User: The target is a bacterial HigA family addiction module antidote protein: MTNITKNEFKPNYAVPPGETLEETLEAIGMSQQELAERIGQPLKTINELIQGKTAITADTALQLEKVIGVSAEFWLRLEQQYRETLARLYEQEHLVQILPK

The starting nanobody is: QVQLVESGGGLVQPGGSLRLSCAASGSISIFIPAGWYRQAPGKQRELVAHIRSSGRTKYADSVKGRFTISRDNAKNTVYLQMNSLKPEDTAVYYCNERTLGPGLGGGGPLEIYDSWGQGTQVTVSS

Computed backbone of the complex, before any changes:
Amino acid sequence: MTNITKNEFKPNYAVPPGETLEETLEAIGMSQQELAERIGQPLKTINELIQGKTAITADTALQLEKVIGVSAEFWLRLEQQYRETLARLYEQEHLVQILPK
Amino acid sequence: QVQLVESGGGLVQPGGSLRLSCAASGSISIFIPAGWYRQAPGKQRELVAHIRSSGRTKYADSVKGRFTISRDNAKNTVYLQMNSLKPEDTAVYYCNERTLGPGLGGGGPLEIYDSWGQGTQVTVSS
Repeated sequence: MTNITKNEFKPNYAVPPGETLEETLEAIGMSQQELAERIGQPLKTINELIQGKTAITADTALQLEKVIGVSAEFWLRLEQQYRETLARLYEQEHLVQILPK
Repeated sequence: QVQLVESGGGLVQPGGSLRLSCAASGSISIFIPAGWYRQAPGKQRELVAHIRSSGRTKYADSVKGRFTISRDNAKNTVYLQMNSLKPEDTAVYYCNERTLGPGLGGGGPLEIYDSWGQGTQVTVSS
């Protein structure tokens, strides 16, 4: 049997990109209200991003780069990794349920 | 760009104490959060404690009241004080830090760096 399915580390959790956004704002001393004003979005929209209720889009990633300075590529990669991790965890749960005993 | 060096692990009796250290070195960076994770044999890596740049902390239920995470900003070092240690605390402990710093090429956008230590063994046994 191939060893390519053996991995040294696969996290059992997914970190939503909004958690990273909130932590980054804290680190640079920018409030969510200030971010909302500078990117021209309602505070509610920023809250939803941080809560993980909405995905980071390309437009939002570019706005975050302009205002925070962290590359749009980073934000989009973080979103992709989050969605990939969610899919992997879901597949692991369904694989266990489907496999015969 | 950031290197994390863990220390303070070892063998200790139940009820004992250990203090883990995670010293950061390397490129100039802004600290975002840090955390301690652990992985016992045959188990998945789990969060033990987390500290944000604001000083706000979070702990796994299994360690609340016994473990304390802290940071010395002057030394760029994150600590995990572990008291009342139990055999189930036996694991390899890893530190993780995220920092904000310049990207490749210097003139472009900033990057967030995600760094992991090599791990330090904690064994709680009589």

Where do they meet?

Expert: The site is mostly helical. It includes the target's acidic E19, E22, E23 and E26, its nonpolar A27, I28, I68 and F74, and a loop running through G69, V70 and S71. Numbering is sequential along each chain, not by an antibody scheme. All structures and outcomes here are model predictions, not experimental results.

User: What happens with R52F in the nanobody's CDR2 and I112L in CDR3?

Expert: Computed binding goes down sharply. Originally, R52 forms salt bridges with target E22, E23 and E26, while I112 rests against target T24, V70 and F74. The mutant has no reliable pose, so its contacts are unknown, though phenylalanine cannot replace arginine's charge.

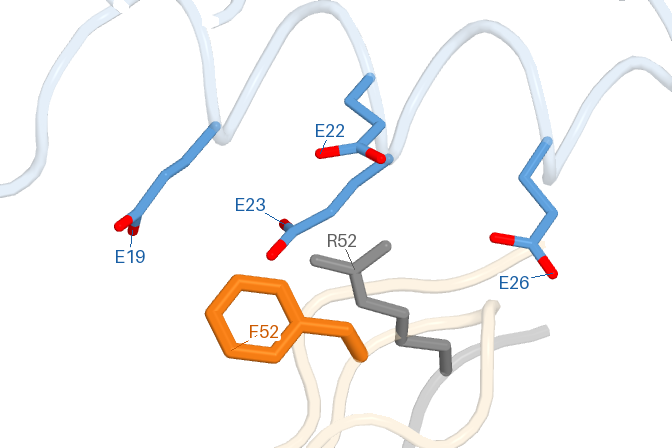
R52F beside target E19, E22, E23 and E26, with the old side chain gray, the new one orange and the target blue. Each close-up shows one of several predicted models, with close polar atoms joined by dashes; some don't hold up in repeat predictions, and the text doesn't count them.

User: And S53H in CDR2 with L110F in CDR3?

Expert: The pair is predicted to diminish binding. S53 hydrogen-bonds to the backbone of target A27, and L110 pairs backbone to backbone with target G69 and S71 while touching G69 and V70. The rings may fit poorly, but the mutant's placement is too uncertain to tell.

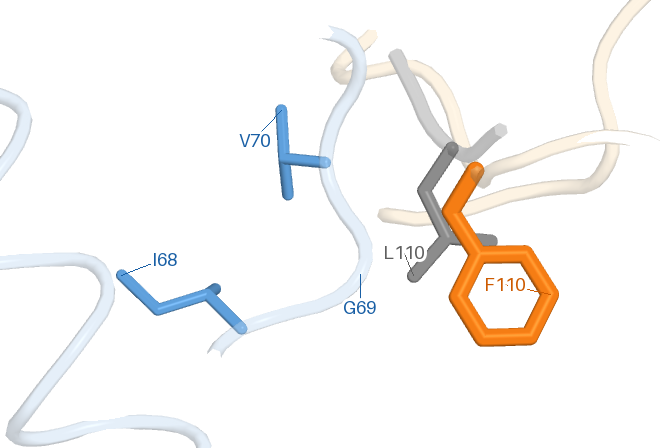
L110F near target I68, G69 and V70.

User: What about L110H with I112L?

Expert: This is predicted to be deleterious, again without a trustworthy pose. Both original side chains lie against target V70, so added polarity or altered branching could disturb that nonpolar fit.

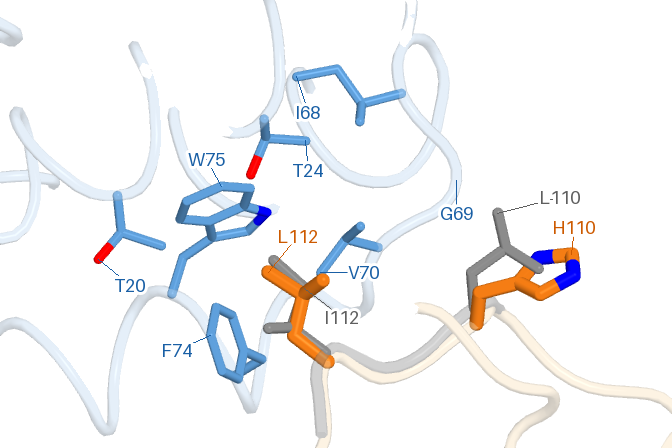
I112L and L110H with target T20, T24, I68, G69, V70, F74 and W75.

User: How do F31Y and P33G in CDR1 fare?

Expert: The modelled interface improves, making this the best design so far. Y31 only grazes target A27, as F31 does, and G33 gives up most of proline's contact with target E23. Binder S54 now packs against target E26 and binder R56 gains a salt bridge to E22, while binder Q44 stops packing on target N12. Removing proline may let the neighboring loops settle, but the mutations cannot be credited separately.

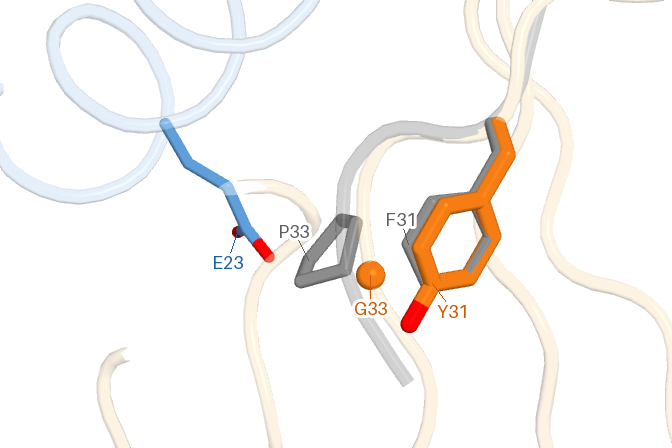
P33G and F31Y with target E23.

User: Building on that, what do L100F and L104F in CDR3 do?

Expert: Computed binding goes down. L100 only brushes target I28 and V70, whereas F100 packs against both and I68. Position 104 makes no lasting contact either way. Binder R98 gains a salt bridge to target E23, but binder L110 loses target V70, suggesting that the ring at 100 crowds it.

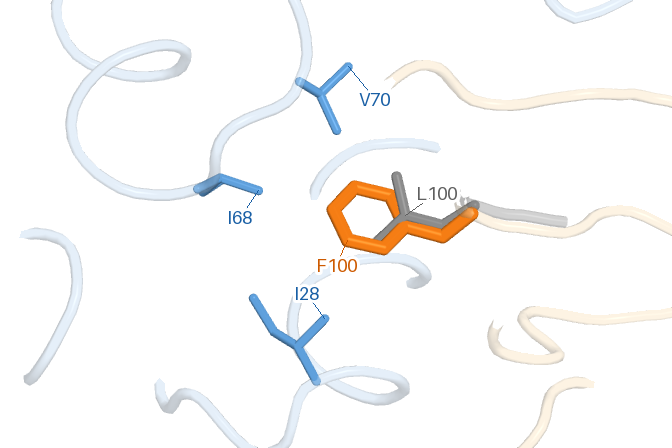
L100F among target I28, I68 and V70.

User: And S54Y in CDR2 with L100I?

Expert: Together they are predicted to be neutral, so neither is kept. Y54 still packs on target E26 but lacks serine's hydrogen bond to it. I100 settles against target V70, and the two chains' N-termini make new contacts. Gains and losses may cancel.

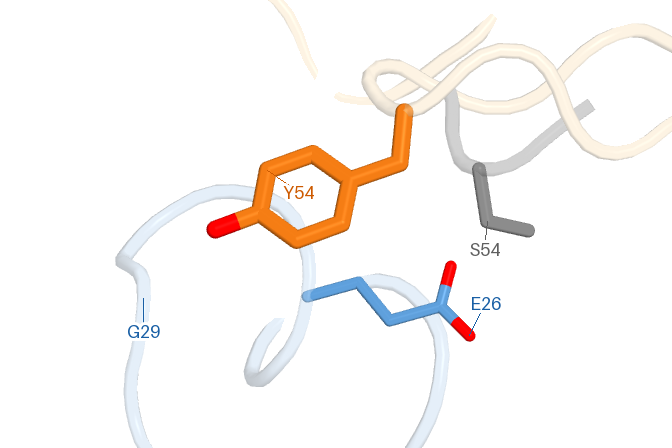
S54Y near target E26 and G29.

User: What about G33F with L110F?

Expert: The modelled interface deteriorates. F33 presses on target E23, which gains a salt bridge with binder R52 but loses its hydrogen bond with binder H50. F110 preserves the backbone pairing yet loses leucine's contact with target V70. Either ring could be responsible.

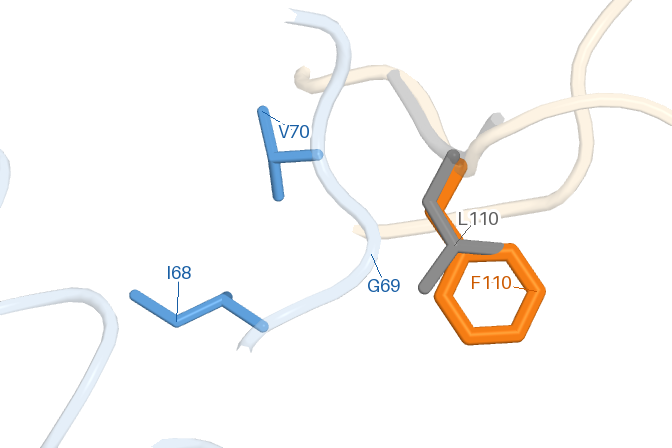
L110F beside target I68, G69 and V70.

User: And G33A with D114T in CDR3?

Expert: These are predicted to boost binding, and both join the best design so far. Like glycine, A33 scarcely reaches target E23, while T114 drops aspartate's faint contact with target N7. Binder R52 gains a salt bridge to E23. Alanine may steady the loop, or shedding a negative charge may suit this acidic site.

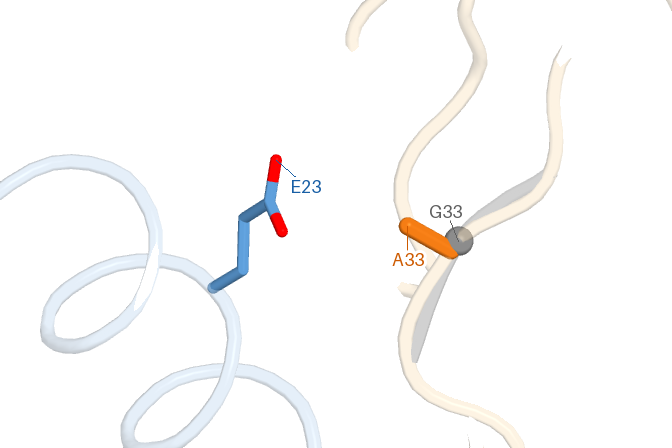
G33A near target E23.

User: What does L100D do?

Expert: It is predicted to be strongly deleterious. Leucine's light contact with target I28 and V70 disappears. Binder R98 gains packing on target T20, but binder P109 leaves target E65 and S71, and binder S54 stops packing on target E26. A carboxylate probably suits the nonpolar surroundings badly.

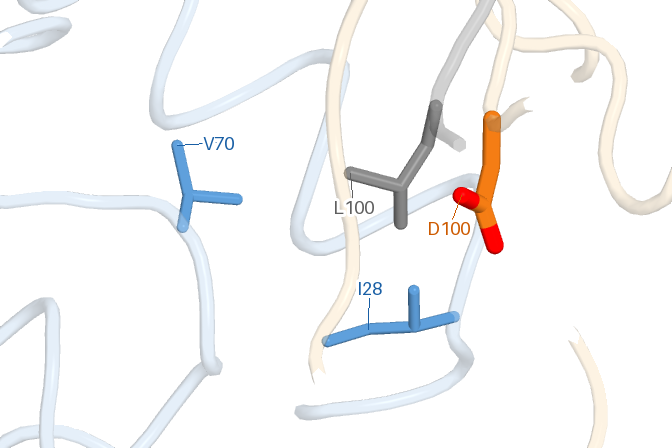
L100D near target I28 and V70.

User: And R52Y alone?

Expert: Computed binding goes down. Tyrosine lies against target E23 and E26 but forfeits arginine's salt bridges, and binder S54 loses its packing on E26. A new salt bridge between binder E111 and target R77 apparently cannot compensate.

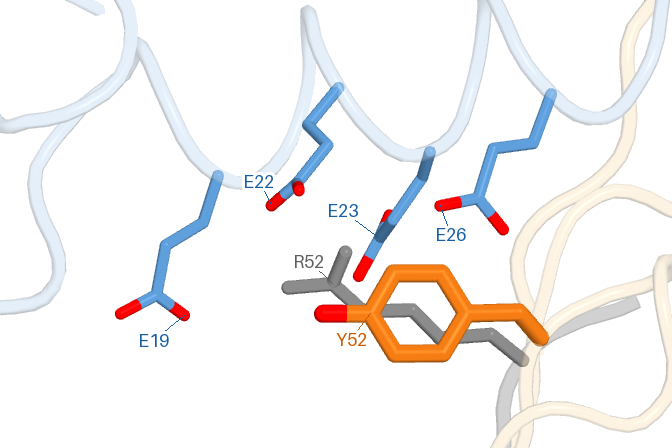
R52Y with target E19, E22, E23 and E26.

User: What if R52Y comes with L110H?

Expert: The modelled interface deteriorates severely. Y52 trades the salt bridges for packing on target E23, which binder A33 also touches. H110 retains the backbone hydrogen bonds but no longer packs on target G69 or V70. The drop exceeds that of R52Y alone, suggesting that leucine's side chain matters too.

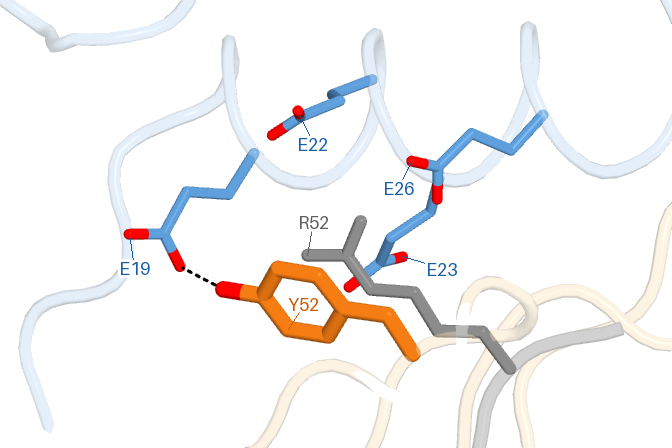
R52Y facing target E19, E22, E23 and E26.

User: How about Y113P in CDR3?

Expert: Computed binding is essentially unchanged, and the mutation is not kept. Neither tyrosine nor proline holds a steady contact with the target, which may explain the tolerance.

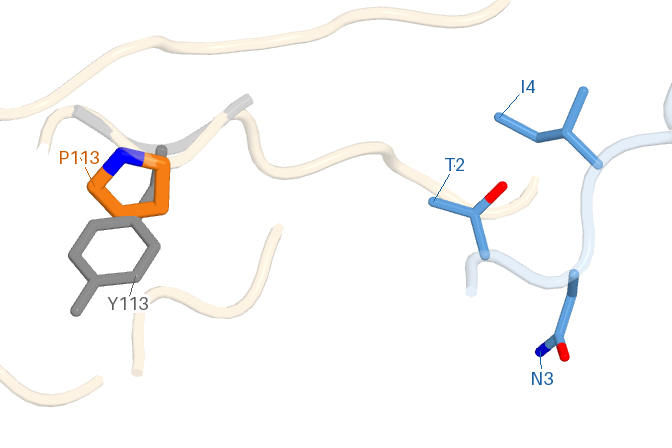
Y113P with target T2, N3 and I4.

User: And L100I alone?

Expert: It is predicted to be beneficial and enters the best design so far. Isoleucine keeps the light touch on target I28 and V70 and also reaches T24, while binder E111 gains a salt bridge to target R77. Branching nearer the backbone may position CDR3 better without adding bulk. The earlier neutral mutant also carries S54Y and lacks A33 and T114, so it is not directly comparable.

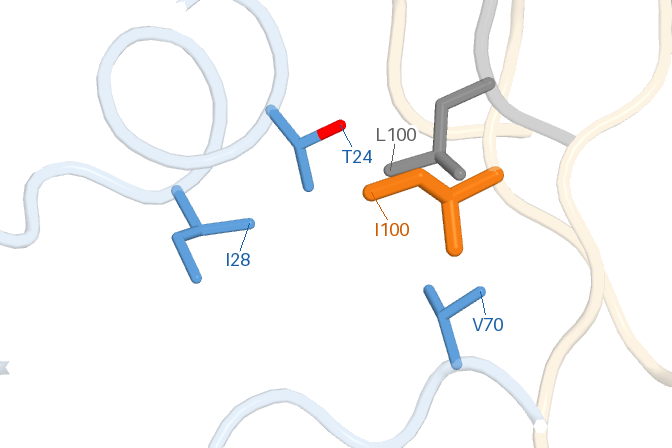
L100I among target T24, I28 and V70.

User: What happens with R52Y and P109S in CDR3?

Expert: The pair is predicted to diminish binding greatly. Y52 again packs on target E23 without salt bridges. S109 keeps proline's contact with target S71 but loses E65. Serine may also loosen the loop, though its share of the loss is uncertain.

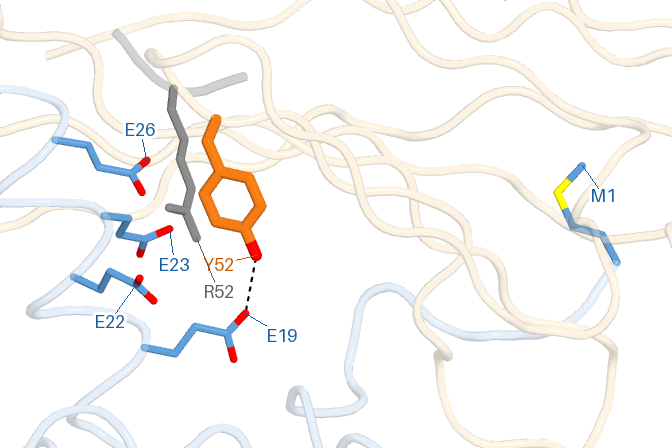
R52Y with target M1, E19, E22, E23 and E26.

User: And R52H?

Expert: Computed binding goes down. Histidine packs against target E23 and hydrogen-bonds to it, but is shorter and mostly uncharged, and the salt bridges vanish. Binder S54 also loses target E26, and binder R56 its bridge to E22, so arginine may help hold CDR2 in place.

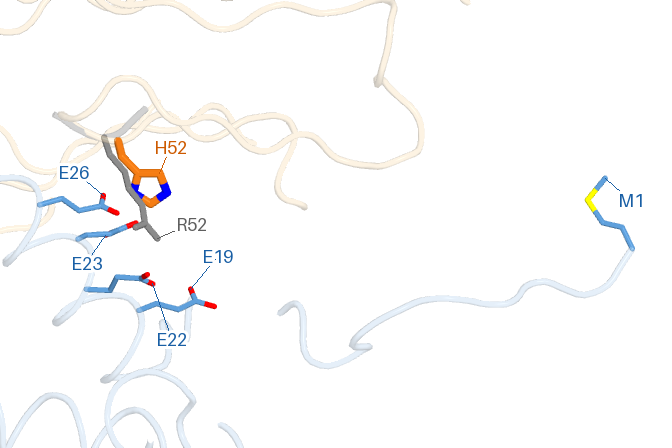
R52H with target M1, E19, E22, E23 and E26.

User: What about K58R in CDR2 with I112T?

Expert: The modelled interface deteriorates markedly. R58 preserves lysine's salt bridge to target E19, but T112 keeps only target F74, losing T24 and V70. Binder E111 also loses target R77, despite new polar contacts from binder Y37, R52 and R98. Smaller, more polar threonine is the likelier cause, although it is not tested alone.

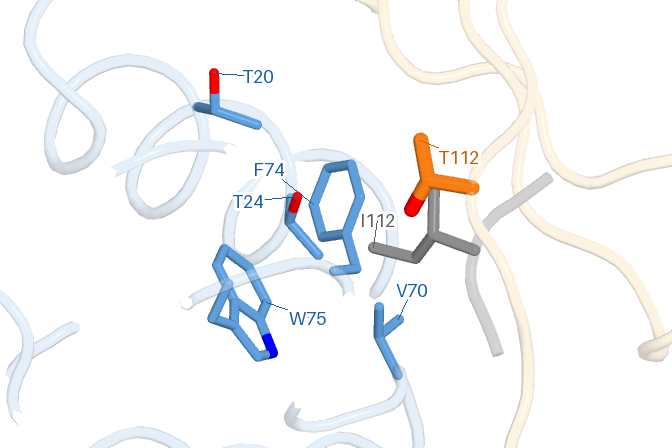
I112T among target T20, T24, V70, F74 and W75.

User: And I100Y?

Expert: It is predicted to be highly deleterious. Where isoleucine touches lightly, tyrosine packs against target I28, I68 and V70 and hydrogen-bonds to the I68 backbone. Binder I30 and Y37 gain contacts too, but binder S53, S54 and P109 lose packing on target A27, E26 and E65, respectively. The ring seems to win local contact by shifting the rest of the interface.

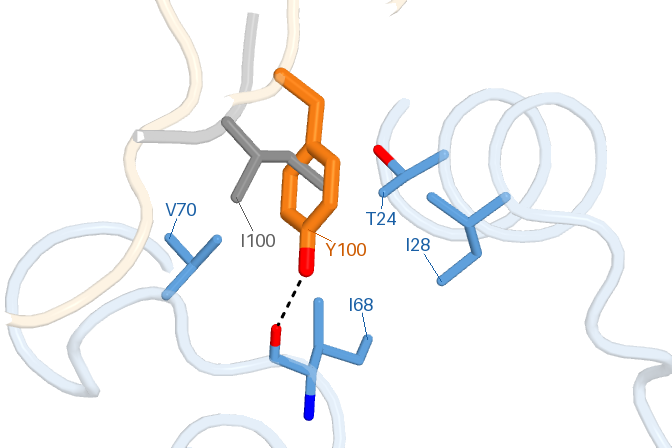
I100Y among target T24, I28, I68 and V70.

User: Which design is best overall?

Expert: The one carrying F31Y, P33A, L100I and D114T relative to the start. Its predicted binding is far better, and its interface is confidently modelled. Its sequence is: QVQLVESGGGLVQPGGSLRLSCAASGSISIYIAAGWYRQAPGKQRELVAHIRSSGRTKYADSVKGRFTISRDNAKNTVYLQMNSLKPEDTAVYYCNERTIGPGLGGGGPLEIYTSWGQGTQVTVSS

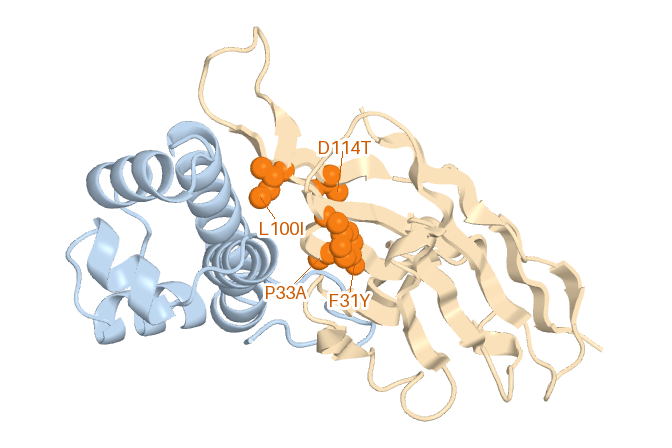
The final complex, with the target pale blue, the binder pale orange and side chains that differ from the start as orange spheres.

User: What does this target want from a binder?

Expert: The predictions favor positive charge against the target's acidic helix. Binder R52 is central, bridging to target E22, E23 and E26, supported by binder R56, K58 and R98 and by hydrogen bonds from binder H50 and S54.

In CDR3, they favor aliphatic L110 and I112 against target V70, with I112 also reaching T24 and F74. Binder P109 packs on target E65 and S71, the L110 backbone pairs with the target's loop, and binder E111 meets target R77. Isoleucine suits binder position 100, and a small residue appears to suit 33.

They disfavor losing the arginine at 52 and putting an acid or an aromatic ring at 100. With less certainty, since these mutations come in pairs, they also disfavor rings at 110 and a polar residue at 112. Extra contact at one position can come at the expense of the surrounding fit.